Fitting a Nanobody to a Strand-and-Helix Face of a NUDIX Hydrolase

The target was a NUDIX hydrolase from Bacillota, and the sequence shown may be one domain of a longer protein. Enzymes of this family typically cleave nucleoside diphosphates linked to other groups. The binder was a nanobody, a single antibody domain that reaches its target mainly through three loops, CDR1, CDR2 and CDR3. Both chains are numbered sequentially from their first residue.

Target sequence: MDFYEKTEKESIIYQGKIIKVKELDIKLPNGLMGKREIVEHPGAVAILTTTKDGKIVLIKQFRKACEEILWEIPAGKLEKGEAPLDCAKRELKEETGYTARNWALLGKFYTSPGFCNELIYIYLASNLIAGEAILDEDENLEQYLLDSSQIDNLIENGHIKDMKTITALLFFKQLQSKDKGD

Starting nanobody: QVQLVESGGGLVQAGGSLRLSCAASGANFRRLAVTWFRQAPGKEREFVAAVTAFAGETTYLPSVKGRFTISRDNAKNTVYLQMSSLKPEDTAVYYCGGMRLYVSDEPEDYDYWGQGTQVTVSS

Computed backbone of the complex, before any changes:
Amino acid sequence: MDFYEKTEKESIIYQGKIIKVKELDIKLPNGLMGKREIVEHPGAVAILTTTKDGKIVLIKQFRKACEEILWEIPAGKLEKGEAPLDCAKRELKEETGYTARNWALLGKFYTSPGFCNELIYIYLASNLIAGEAILDEDENLEQYLLDSSQIDNLIENGHIKDMKTITALLFFKQLQSKDKGD
Amino acid sequence: QVQLVESGGGLVQAGGSLRLSCAASGANFRRLAVTWFRQAPGKEREFVAAVTAFAGETTYLPSVKGRFTISRDNAKNTVYLQMSSLKPEDTAVYYCGGMRLYVSDEPEDYDYWGQGTQVTVSS
């Protein structure tokens, strides 16, 4: 079944530092014309980071778009021409001061595919070397090391409202339980 | 009792190609990241290429990027290193290292090693 929507016209509505907003005229598979409001985003990384004793690195930061302080795994936007793994290493170092020797990609996920093409690469990181965080002057965040019971409590009580964070935590938990079936 | 066995090495002229295989047994292969390293005489083991267990993300030593391709076949429990445009400086014993989930540039982080396969590139 062909679900493709052919773009007939593209109009740029807004060009910001981070996002571009477009309006598309499209032709549906049945021949009807339609419009799509699209946000283009450069993509991002997020890092679920574990210590040698099994604690997970979370941060708390204010998110202006939501007007809330959120619990999140460290995350940041891709820079022009930057490979996702390089971005993940850079963002982890900048936000937490950690350098990790062991890396794995959990997956790539669209955050809001109904209107935005933001693709987030979620990584695991471990085997850490501590260092100094390097925050931009407009960044304020607090770093926390949480054990599994503290993480479970945050999840069960609904305190994790950030989708990339809950995805990483639950996916990682699934990986740990499946290992026991070997 | 994880075992890794390399094969496919040999003698080849500069500009030529080889495909190395790393066959794994005794492990949950879907959770095993496999990384190729190489060691020339008198040198330390050098990271060459890695592929992650899940999403199949690949990374390469800059000097081999565009010439070497790493891939994994979960049905055969095997990781391949396709080497093309080979140069005399690619001469080394090639080893595959294994670790659960993660990849690392550092040989000491790996739990499992094969015996190695010799690649010799003549000028």

The nanobody sat against a mixed surface. Two target strands, Arg101 to Leu106 and Tyr123 to Ser126, offered exposed backbone, small residues and hydrophobic side chains, with the positive charge of Arg101 at one end. Beside them, a target helix presented Leu175 and, further along, the acidic Asp179.

In the starting nanobody, CDR1 and CDR2 covered the helix side. Arg31 and Phe54 packed against target Leu175, Ala55 touched target Leu105, and Glu57 hydrogen-bonded to target Tyr123. CDR3 supplied the rest. Its Arg100 formed a salt bridge with target Asp179, Tyr102 lay across both strands, and Glu108 and Asp109 paired with target Arg101.

No binding was measured for any of these proteins: the structures and the outcomes below are all computed predictions. Each candidate carried one swap in the nanobody and was compared with the template, the best design up to that point.

1. The first candidate carried p.Val103Tyr, in CDR3, and its predicted binding was about level with the template's, which stayed unchanged. Binder Val103 shared a backbone-to-backbone hydrogen bond with target Trp103. Tyr103 kept that bond and added side-chain packing on the same tryptophan. The larger aromatic surface probably suited its neighbor, yet the extra contact brought no predicted advantage.

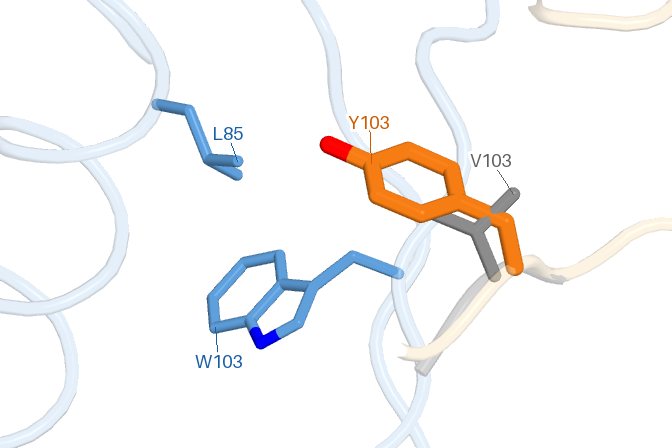
Close-up of p.Val103Tyr, with the old side chain in gray, the new one in orange, and target residues Leu85 and Trp103 in blue. The close-ups each come from a single predicted structure, whose polar contacts are dashed; the description keeps to bonds found in a majority of the models.

2. Next came p.Glu106Asp, also in CDR3, with a large predicted loss; the template was kept. Glu106 had packed along target Arg101, whereas Asp106 made no lasting contact with the target. Elsewhere, Glu108 lost its salt bridge with Arg101, while Arg31 gained a hydrogen bond to the backbone of target Leu175. Aspartate has the same charge as glutamate but is one carbon shorter, so reach was the likely difficulty.

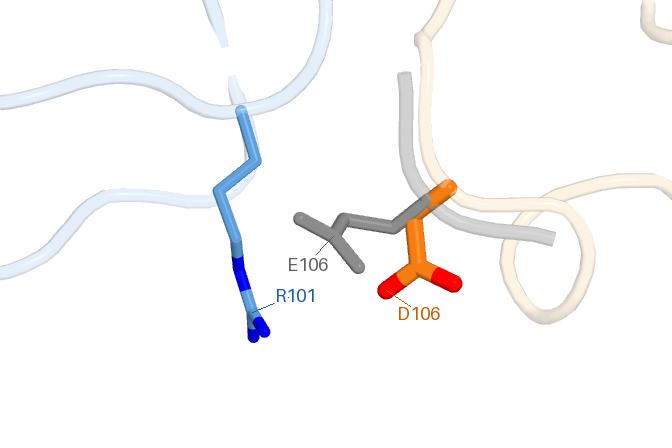
Close-up of p.Glu106Asp beside target Arg101.

3. In CDR2, p.Ala55Val left predicted binding essentially where it was, and the template did not change. Ala55 had packed on target Leu105. Val55 held that contact and extended it to target Leu106. The modest increase in hydrophobic surface fitted the site, but apparently added too little to matter.

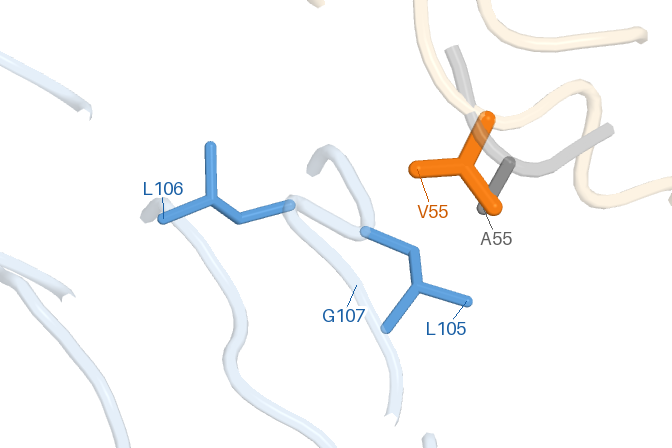
Close-up of p.Ala55Val with target residues Leu105, Leu106 and Gly107.

4. The swap p.Tyr102Leu, in the middle of CDR3, brought a large predicted loss, so the template stood. Tyr102 had covered target residues Asn102, Trp103, Leu124, Ala125 and Ser126. With Leu102, the model could not settle on a reliable placement of the nanobody, so no replacement contacts can be read. Leucine is hydrophobic but lacks an aromatic ring, which may be what this broad contact needed.

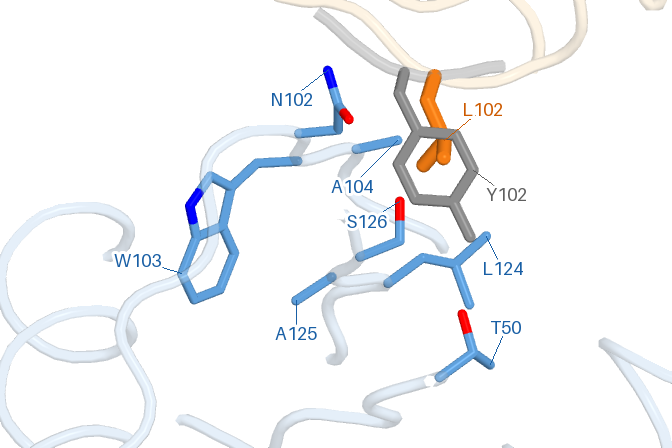
Close-up of p.Tyr102Leu with target residues including Asn102, Trp103, Leu124, Ala125 and Ser126.

5. At the same position, p.Tyr102Arg also suffered a large predicted loss, and the template was retained. The tyrosine's contacts across the two target strands were again the ones at stake, and again the prediction gave no dependable pose. Arginine is long enough to cover some surface, but it is charged and not aromatic, a plausible mismatch for a patch that includes Trp103, Leu124 and Ala125.

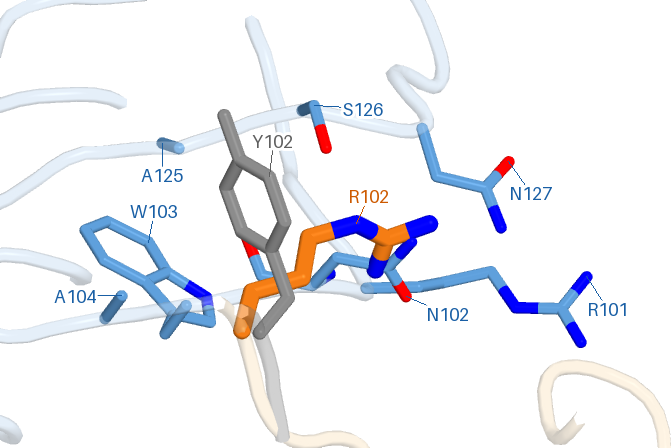
Close-up of p.Tyr102Arg, laid onto the earlier design's pose, with target residues including Asn102, Trp103, Ala125 and Ser126.

6. A subtler change, p.Tyr102Phe, gave a predicted loss, smaller than those of leucine and arginine, and the template remained in place. Phe102 kept every target contact listed for the tyrosine and also touched target Ala104. The two side chains differ only by the tyrosine's hydroxyl group, so that group presumably mattered. The contacts do not show how.

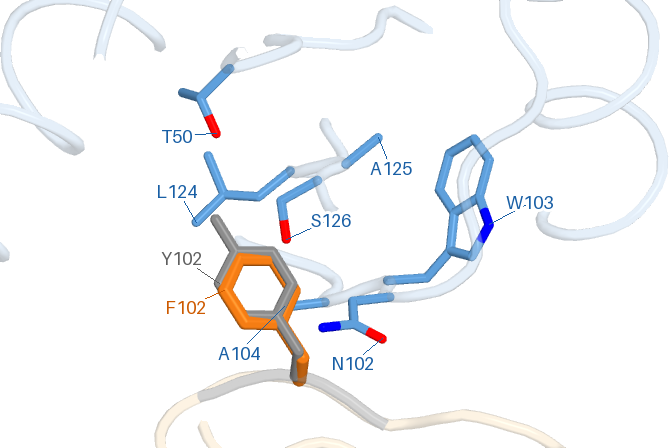
Close-up of p.Tyr102Phe with target residues including Asn102, Trp103, Ala104, Leu124 and Ala125.

7. In CDR2, p.Phe54Leu produced a predicted gain and became the new template. Phe54 had packed on target Leu175 alone, while Leu54 reached both Leu175 and Leu106, linking the helix with the neighboring strand. Arg31, in CDR1, also gained a hydrogen bond to the backbone of Leu175. A smaller, non-aromatic hydrophobic side chain probably fitted better between these two leucines.

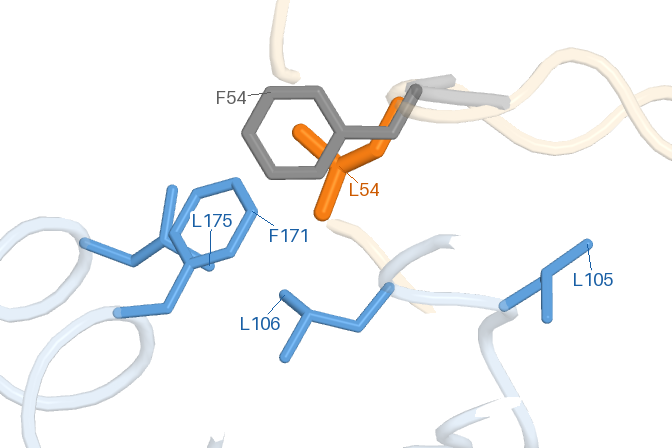
Close-up of p.Phe54Leu with target residues Leu105, Leu106, Phe171 and Leu175.

8. With Leu54 now in the template, p.Tyr102Lys was tried, and a large predicted loss followed; the template was unchanged. Tyr102 by this stage contacted target Ala104 as well as Asn102, Trp103, Leu124, Ala125 and Ser126. Lys102 left the model without a trustworthy pose. Like arginine, lysine puts a positive charge where an aromatic ring had been, and that is the likeliest objection.

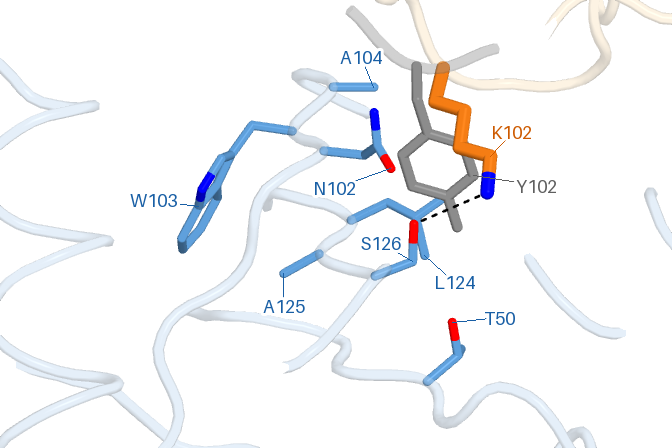
Close-up of p.Tyr102Lys with target residues including Asn102, Trp103, Ala104, Leu124 and Ser126.

9. At the start of the CDR3 contact region, p.Met99Ser gave a predicted loss, and the template was not replaced. Met99 had packed on target Asn102. Ser99 made no lasting contact with the target. Serine is much smaller than methionine, so it probably left that part of the surface uncovered.

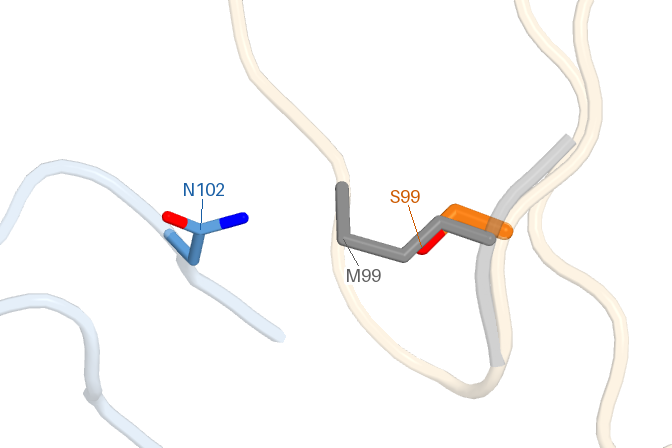
Close-up of p.Met99Ser beside target Asn102.

10. The swap p.Tyr102Phe was then repeated in the Leu54 template, again with a predicted loss and no change of template. This time the listed target contacts were identical before and after: Asn102, Trp103, Ala104, Leu124, Ala125 and Ser126. The result agreed with the earlier test in the Phe54 background. Losing the hydroxyl again seems to have carried a cost that the contacts leave unexplained.

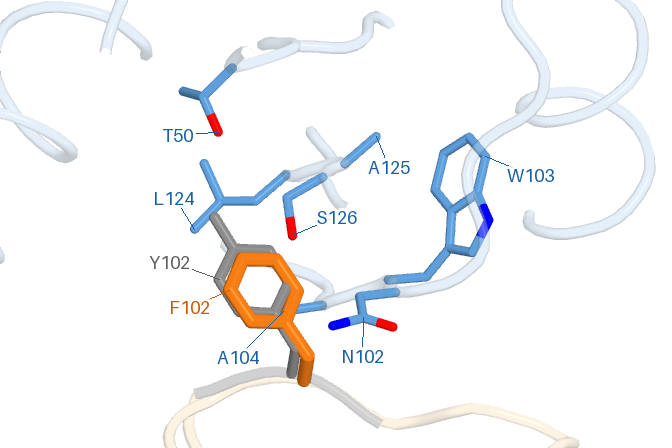
Close-up of p.Tyr102Phe in the Leu54 background, with target residues including Asn102, Trp103, Ala104, Leu124 and Ala125.

11. Further along CDR3, p.Ser104Arg resulted in a predicted loss, and the template was carried on as before. The Ser104 side chain had hydrogen-bonded to the backbone of target Arg101. Arg104 instead packed against Arg101, placing two positive charges close together. Three neighboring contacts also disappeared: Met99 with target Asn102, Glu106 with Arg101, and the Asp109 salt bridge with Arg101. Repulsion between like charges is a reasonable explanation.

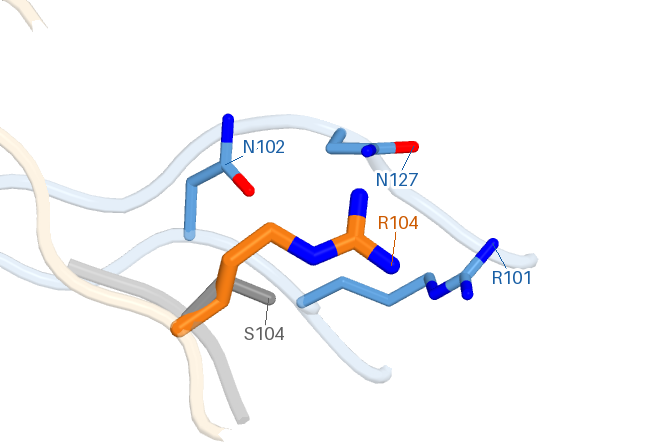
Close-up of p.Ser104Arg with target residues Arg101, Asn102 and Asn127.

12. The other basic swap there, p.Ser104Lys, had a large predicted loss, and the template held. The serine's hydrogen bond to the backbone of target Arg101 was once more the contact at risk, but no reliable pose emerged to show what Lys104 did. A second positive charge near Arg101 was again the probable problem.

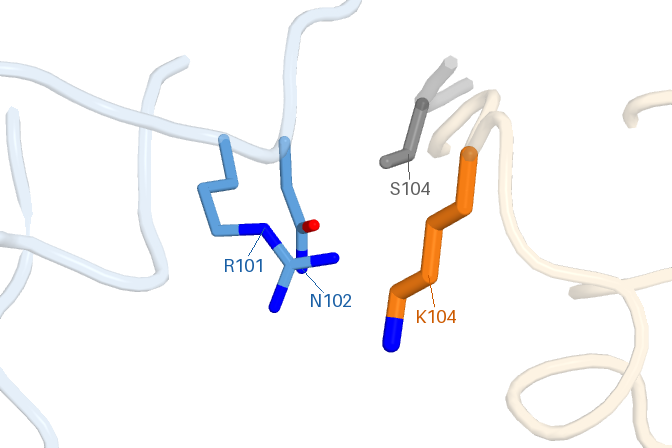
Close-up of p.Ser104Lys with target residues Arg101 and Asn102.

13. In CDR2, p.Gly56Asp yielded a predicted gain and was adopted into the template alongside Leu54. Gly56 had made no lasting target contact, and Asp56 only grazed target Leu105. The clearer change was next door, where Ala55 gained a backbone-to-backbone hydrogen bond with Leu105. The swap may therefore have helped indirectly, though the contacts do not establish how.

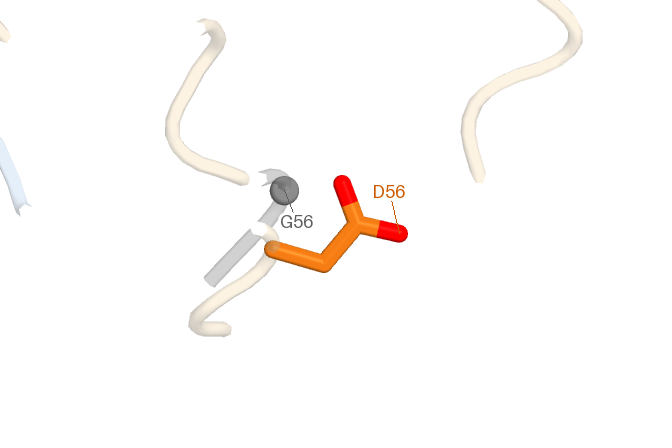
Close-up of p.Gly56Asp, with no target residue close enough to be drawn.

14. Returning to position 54, p.Leu54Arg caused a large predicted loss and left the template as it was. Leu54 had packed on target Leu106 and Leu175, but Arg54 packed on Phe171 instead. The hydrogen bond between Ala55 and Leu105 was lost, while Ser104 formed one to the backbone of Arg101. Putting a charged side chain in place of a hydrophobic one among leucines probably outweighed that gain.

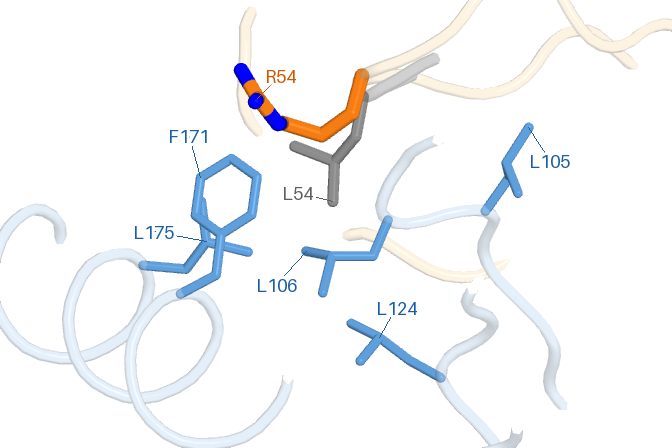
Close-up of p.Leu54Arg with target residues including Leu105, Leu106, Phe171 and Leu175.

15. Finally, p.Leu101Gly, in CDR3, met with a large predicted loss, and the template was kept. Leu101 had made only a marginal contact with target Ala104, and with Gly101 the model found no dependable pose. So slight a contact hardly accounts for so large an effect. Glycine has no side chain and makes a backbone more flexible, so the loop itself may have been disturbed.

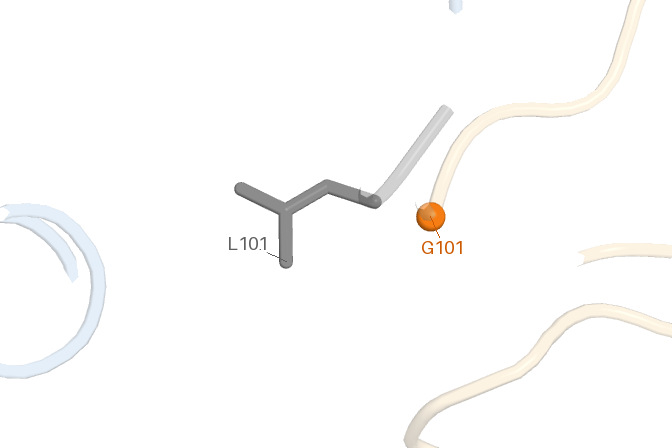
Close-up of p.Leu101Gly, with no target residue close enough to be drawn.

The best design overall was therefore the starting nanobody with p.Phe54Leu/p.Gly56Asp, a large predicted gain over the start, with a confidently predicted interface.

Final nanobody: QVQLVESGGGLVQAGGSLRLSCAASGANFRRLAVTWFRQAPGKEREFVAAVTALADETTYLPSVKGRFTISRDNAKNTVYLQMSSLKPEDTAVYYCGGMRLYVSDEPEDYDYWGQGTQVTVSS

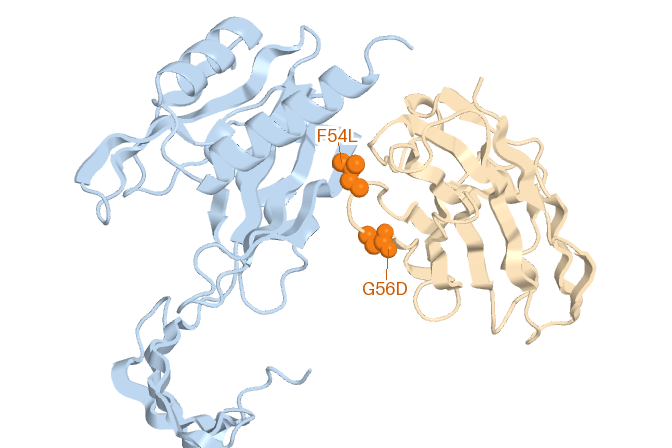
The whole final complex, with the target in pale blue, the nanobody in pale orange, and the side chains that differ from the start as orange spheres.

What this target wants from a binder, as far as the predictions go, is a hydrophobic CDR2 contact joined to an aromatic, acid-bearing CDR3. At position 54, they favor a compact hydrophobic side chain between target Leu106 and Leu175: leucine surpassed phenylalanine, and arginine did badly. Position 55 tolerated alanine or valine against Leu105. Aspartate was favored over glycine at position 56, for reasons that remain uncertain.

In CDR3, position 102 calls for tyrosine. Phenylalanine was the mildest replacement, while leucine, arginine and lysine were much worse. Methionine was preferred to serine at 99, and leucine to glycine at 101. Position 103 accepted valine or tyrosine while its backbone bond to target Trp103 was kept.

Around target Arg101, the predictions favor negative charge with enough reach, as with glutamate rather than aspartate at 106. Glu108 and Asp109 also paired with Arg101 in the final model, though neither was varied. Arginine and lysine are best avoided at 104, where the small, uncharged serine was preferred even though its hydrogen bond was absent from the final interface. Arg31, Glu57 and Arg100 made polar contacts with Leu175, Tyr123 and Asp179 respectively. They look worth keeping, but no swap tested them.